Variants of a nanobody against a DUF6318 domain-containing protein

The target is a DUF6318 domain-containing protein from Micrococcaceae: MLPEVAKTETKEGLEAFARYWYSTLSYAYETGDMGPLEAISGPACASCAKVRTEVTDWHAEGRWLAGGKMVVEGVHSDFIETGPREYQAIVQVYQDTVDYHLPDGTIKGSVPRKPAMGDIVVAEFAGGGWKAKTVEHLVQ

The starting nanobody, numbered sequentially like the target, is: EVQLVESGGGLVQPGRSLTLSCAASGFTISNALLGWYRQAPGKQRELVAAIIGKNAIYADSVKGRFTISRDNAKNSIYLQMNSLRPEDTALYYCAARDLETDERYWGQGTQVTVSS

A model of the two together, with the target as the first chain:
Amino acid sequence: MLPEVAKTETKEGLEAFARYWYSTLSYAYETGDMGPLEAISGPACASCAKVRTEVTDWHAEGRWLAGGKMVVEGVHSDFIETGPREYQAIVQVYQDTVDYHLPDGTIKGSVPRKPAMGDIVVAEFAGGGWKAKTVEHLVQ
Amino acid sequence: EVQLVESGGGLVQPGRSLTLSCAASGFTISNALLGWYRQAPGKQRELVAAIIGKNAIYADSVKGRFTISRDNAKNSIYLQMNSLRPEDTALYYCAARDLETDERYWGQGTQVTVSS
């Protein structure tokens, strides 16, 4: 659920939105439902497209993903406008282990927990809410 | 040809300071995501600090002790490490993602050893 503070054009609002964005990513991994993530993300979000492919493929034909929670260790924004109503937040985040399940419940494969990464969320405030224009990883 | 070249590592006593430098060539850091990572023996590589523009973030283990910075005129990235501890011993890597080309670069690493 999107926090009320995330509906404001403020430092606290942007930081709350960034945490929420990662929660919708976790939800997509767990359920296969890309709806919440895509509703708050713009068309230029390459990270979203990659996630859609992986999530859609594995939640098809009786398969599913387990785990894959995005754990946000920190969020910070200086709240400096970098374009018309556009701001940046830096996020320290990692993804927990992802288990890939076959229809009979057996685990086909497992991707272990990765070290935390530095991400930048570029978001625009419009119409009383934020949209993530891009989410970039410092390194892959 | 793009290169990131780290320097400034060495052997220091606990409680002392070091400044790591990373000189970038072949691309301009002004429009890049920049960071420092470290890897201790037998451990996975971990993020130490990341910066874009004026926005910086730090691993909890280094907050208040380390500062990432950049000098666009010198095309260089820095990590000021204060109050060093033995657990900071690691190979430190500079990392960059050029937002114009979407290319990602790593340096070769510089060793920091903190011991009595």

All structures, and all judgments of whether an edit strengthens, weakens or preserves binding, are computed rather than measured.

Variant I57R is predicted to behave as a poorer binder than the starting design, which remains the incumbent. The edit puts a charge in CDR2, but neither design is placed reliably on the target, so contacts cannot explain the result.

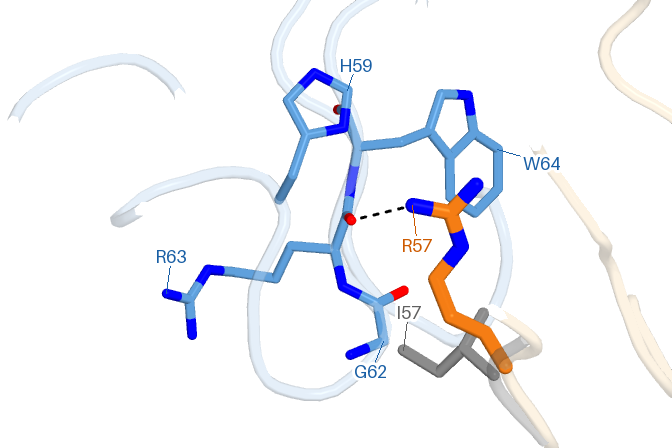
I57R near target His59, Arg63 and Trp64, with the old binder laid onto the new pose (old side chain gray, new orange, target blue). Each close-up shows one of several predicted models, with close polar atoms joined by dashes; a bond that most other predictions lack is treated as absent in the text.

As a variant of the incumbent, R104Q is a far stronger predicted binder and is carried forward. The nanobody now has a well-defined pose, in which CDR3 Gln104 rests on target Val139 and hydrogen-bonds to the Gln140 backbone. A shorter, neutral side chain may suit this terminal loop better than arginine.

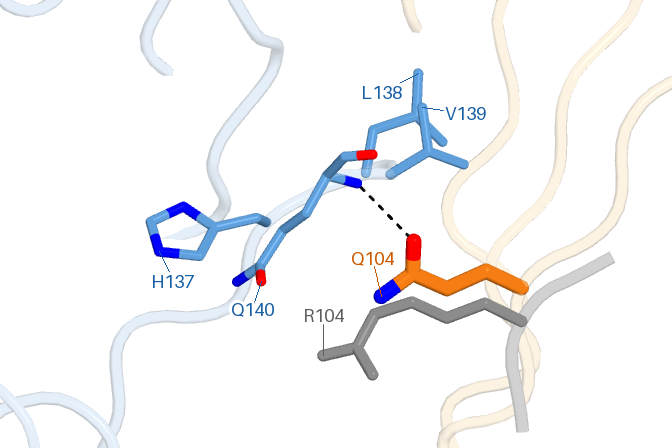
R104Q beside target Leu138, Val139 and Gln140.

Consider L33I/N55K/Q104M, which greatly worsens predicted binding. In the incumbent, CDR1 Leu33 lies against target Ile120 and Leu138, while CDR2 Asn55 and CDR3 Gln104 hydrogen-bond to target Asp78 and Gln140, respectively. The variant has no reliable pose, and the loss cannot be assigned to one edit.

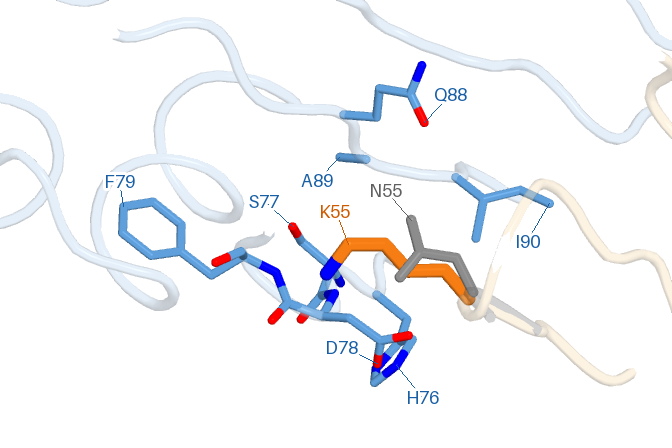
N55K near target Ser77, Asp78 and Ile90, with the variant laid onto the earlier pose.

Variant Y58L is modelled as an improved binder and becomes the incumbent. Both side chains at this CDR2 position only graze target Gln92, and binder Ile57 loses contact with target Val75, so the contacts leave the gain unexplained.

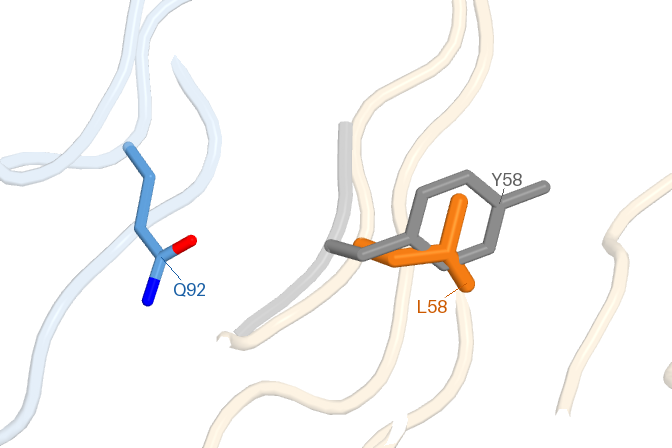
Y58L beside target Gln92.

Relative to the incumbent, I57W is a far weaker predicted binder. Binder Ile57 sits against target strand residues Ile90, Val91 and Gln92, whereas with tryptophan the pose becomes uncertain. The indole may be too bulky for this surface.

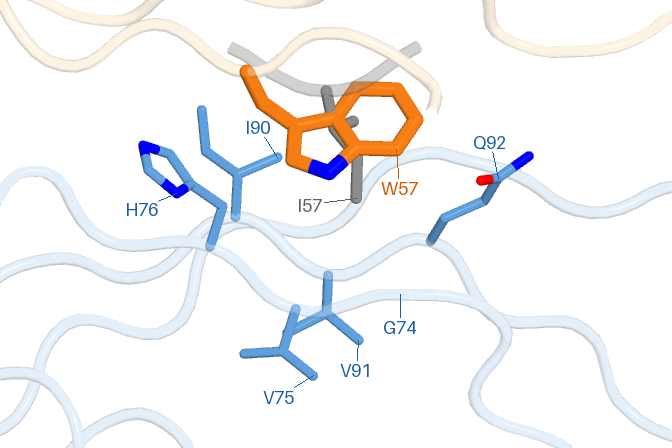
I57W near target Val75, Ile90, Val91 and Gln92.

Consider L33K, which sharply reduces computed binding. Binder Leu33 contacts target Asp119, Ile120 and Leu138, and lysine leaves no dependable pose. Burying a charge in this largely nonpolar patch probably costs more than the nearby aspartate can repay.

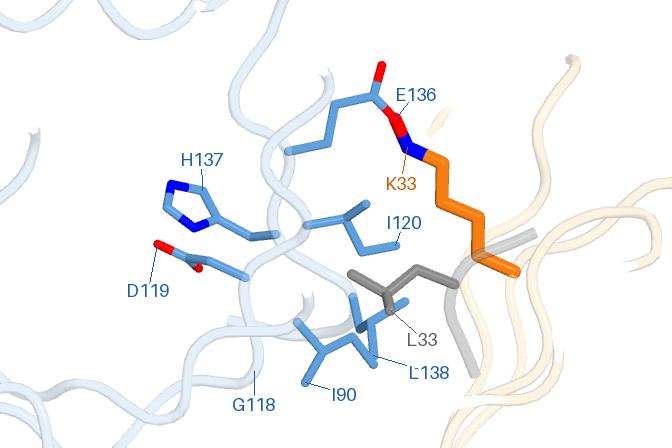
L33K near target Asp119, Ile120 and Leu138.

Variant L34G is expected to behave as a compromised binder. This CDR1 position has only marginal contact with target Leu138 before and after, and binder Ile57 regains target Val75. The cause may lie within the nanobody, where glycine could loosen the fold.

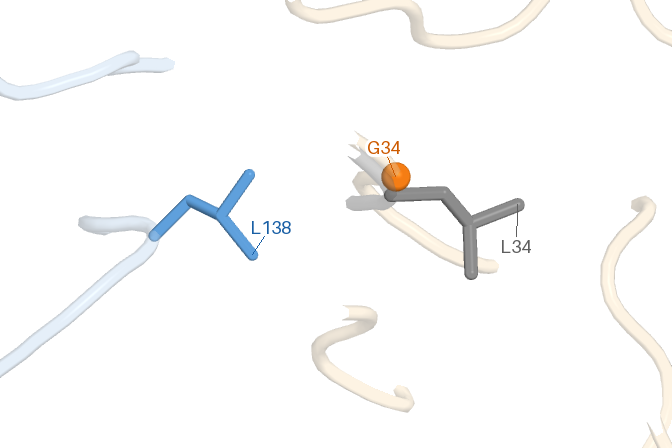
L34G near target Leu138.

As a variant of the incumbent, I52F/K54R/L58E is a stronger predicted binder, and all three CDR2 edits are kept. Phe52 retains isoleucine's contact with target Ile120 and adds Gln88. Arg54 lies against target Ile80, where lysine only brushed Asp78, and Glu58 still scarcely reaches target Gln92. Binder Asn55 gains hydrogen bonds to target Asp78 and Gln88, packing against target His137 passes from binder Arg97 to Leu33, and binder Ile57 leaves target Val91 and Gln92. A better-seated CDR2 may explain the gain, though no edit is isolated.

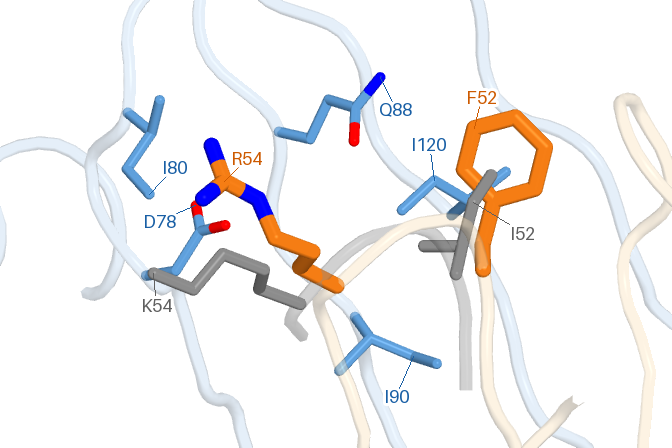
I52F and K54R near target Asp78, Ile80, Gln88 and Ile120.

Consider R54K/A96G/L99F, which greatly worsens modelled binding. Lys54 keeps the contact with target Ile80, and CDR3 Gly96, like alanine, only skims target Leu138. CDR3 Phe99 adds target Ile120 to leucine's contact with Glu136. Binder Asn55, however, loses its hydrogen bonds to the target Asp78 and Gln88 side chains, suggesting that the combination unsettles CDR2.

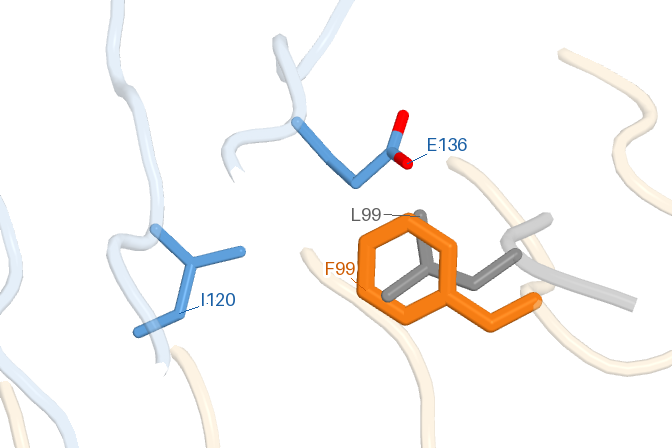
L99F beside target Ile120 and Glu136.

Variant R97Y is predicted to behave much like the incumbent and is not kept. CDR3 Arg97 hydrogen-bonds to the target His137 backbone and touches Leu138, whereas tyrosine lies across target Glu136, Leu138 and Gln140. Binder Gln104 gains a bond to the target Leu138 backbone, while binder Asn55 loses one to target Asp78. Gains and losses appear to cancel.

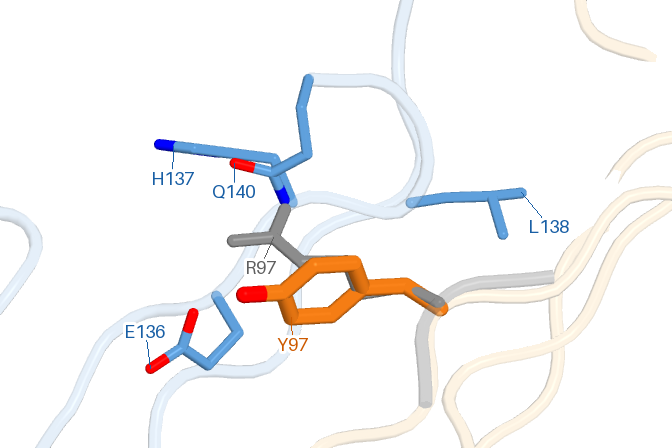
R97Y among target Glu136, His137, Leu138 and Gln140.

Relative to the incumbent, N55Q is a weaker predicted binder. Glutamine keeps the hydrogen bond to the target Asp78 backbone and adds contact with Ser77, but loses the bonds to the target Asp78 and Gln88 side chains. The extra methylene probably carries the amide out of register.

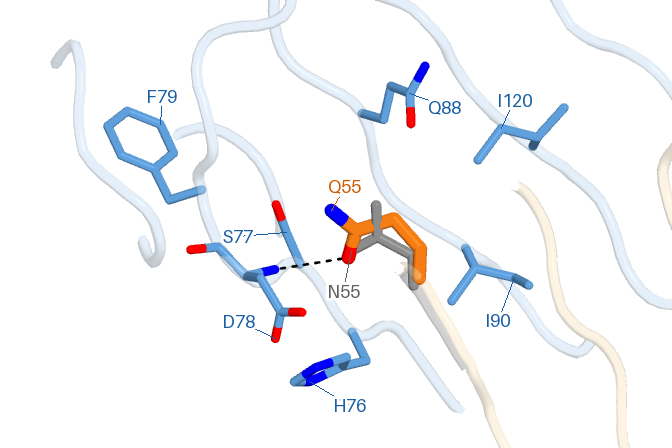
N55Q near target Ser77, Asp78, Gln88 and Ile90.

Consider L99K, which tends to worsen predicted binding. Binder Leu99 rests on target Glu136, but lysine hardly reaches it and forms no salt bridge. Elsewhere, binder Gln44 and Arg97 gain contacts with target Arg113 and His137, respectively, and binder Leu47 leaves target Met117. The lost packing may outweigh these gains.

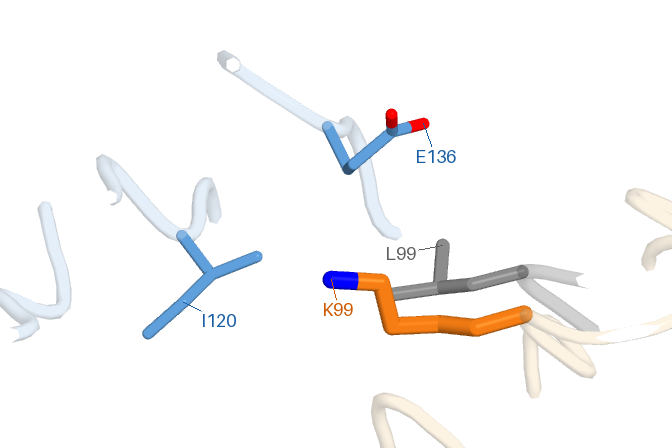
L99K near target Ile120 and Glu136.

Variant F52Y/A56L/A95L is modelled as a severely compromised binder. The edited residues keep their target partners: Gln88 and Ile120 for position 52, marginally His76 and Ile90 for 56, and Leu138 for 95 in CDR3. Binder Leu33, Leu47 and Asn55 lose interactions with target Asp119, Ala116 and Asp78, respectively, so the combined bulk may shift the interface.

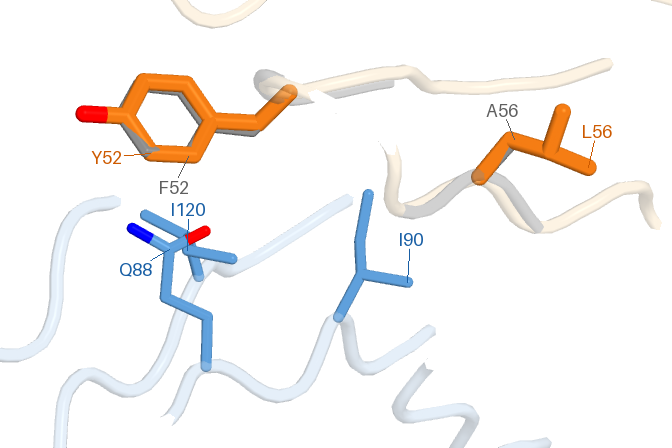
F52Y and A56L near target Gln88, Ile90 and Ile120.

As a variant of the incumbent, Q104H is predicted to be about equally effective and is not kept. Histidine stays on target Val139 and trades the Gln140 backbone hydrogen bond for packing, while binder Asn55 loses its bond to target Gln88. The ring's added contact may compensate.

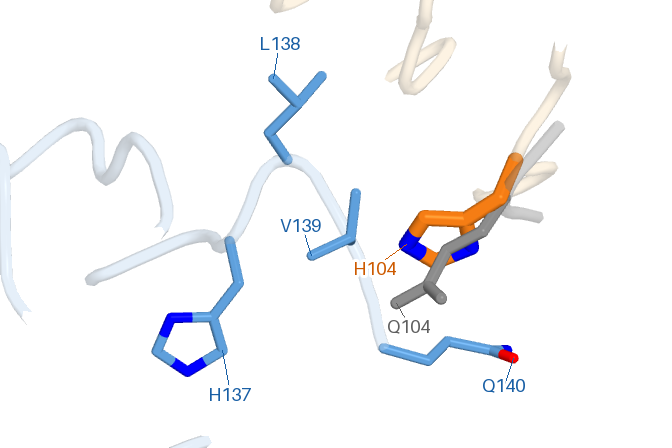
Q104H beside target Val139 and Gln140.

Consider F52Y/E58Y/D102K, which tends to leave computed binding alone, so the incumbent stands. CDR3 Lys102 replaces a like-charge approach to target Glu136 with a salt bridge, and both tyrosines keep their predecessors' contacts. Binder Ile57 gains target Val91, but binder Leu47 leaves target Ala116 and binder Asn55 loses a bond to target Asp78. These losses may mask any benefit of the charge pair.

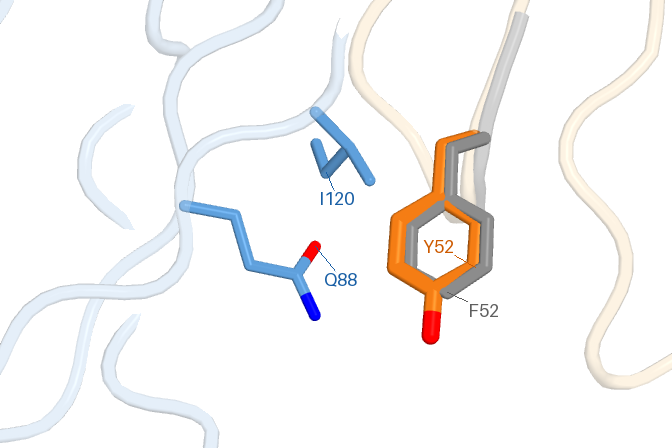
F52Y beside target Gln88 and Ile120.

Variant I51Y is expected to behave as a poorer binder. Either side chain at this CDR2 position only grazes target Ile90. Binder Asn55 loses a bond to target Asp78, but that also happens in variants that match the incumbent, so the contacts do not settle the cause.

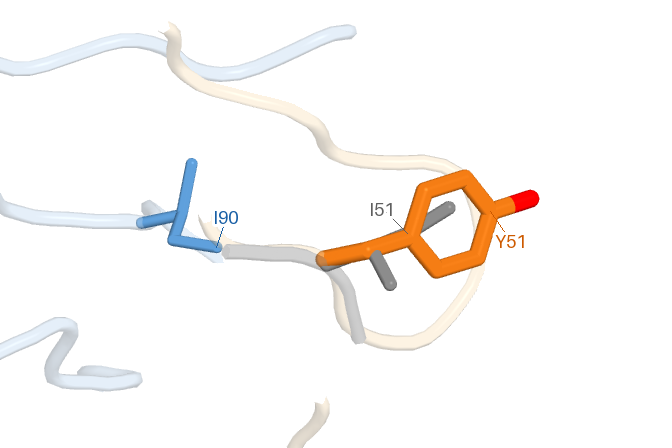
I51Y near target Ile90.

Relative to the incumbent, L33F is a far weaker predicted binder. Phenylalanine keeps leucine's partners and adds target Ile90 and Gly118. However, nanobody framework residues Tyr37 and Leu47 lose their hold on target Ala116, and binder Asn55 loses a bond to target Asp78. The larger ring may wedge the surfaces apart.

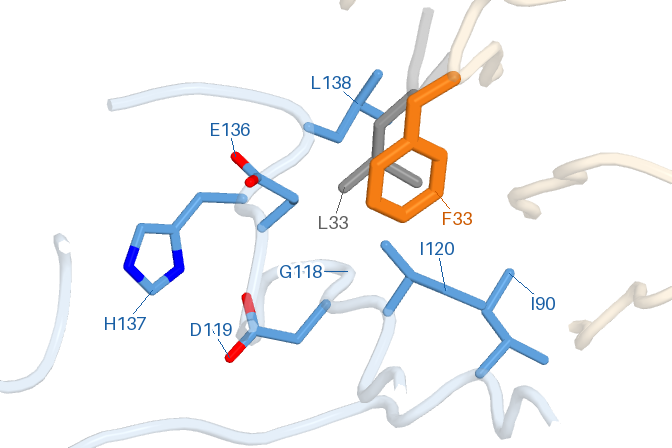
L33F among target Ile90, Gly118, Ile120 and Leu138.

The best design overall carries I52F/K54R/Y58E/R104Q relative to the start and has a confidently modelled interface with far better predicted binding: EVQLVESGGGLVQPGRSLTLSCAASGFTISNALLGWYRQAPGKQRELVAAIFGRNAIEADSVKGRFTISRDNAKNSIYLQMNSLRPEDTALYYCAARDLETDEQYWGQGTQVTVSS

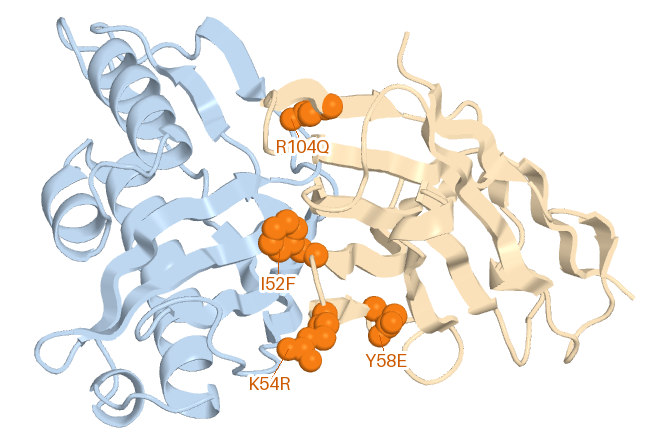
The final complex, with the target pale blue, the binder pale orange and the side chains that differ from the start as orange spheres.

The predictions favor a binder that covers target Ile90, Ile120, Leu138 and Val139 with closely fitted, mostly nonpolar side chains. Leucine at binder position 33 is preferred to lysine or phenylalanine, isoleucine at 57 to tryptophan, and leucine at 99, beside target Glu136, to lysine. Binder Ala95 and framework Tyr37, Leu47 and Trp106 extend this surface, although none is varied alone.

Among polar contacts, the predictions favor asparagine at binder position 55, whose short amide links target Asp78 and Gln88, and glutamine or histidine over arginine at 104. Position 97 accepts arginine or tyrosine, while Phe52, Arg54 and Glu58 are supported only as a set. The predictions argue against charge or extra bulk at 33 and 57, and against glycine at 34 or tyrosine at 51, even though those two positions scarcely meet the target.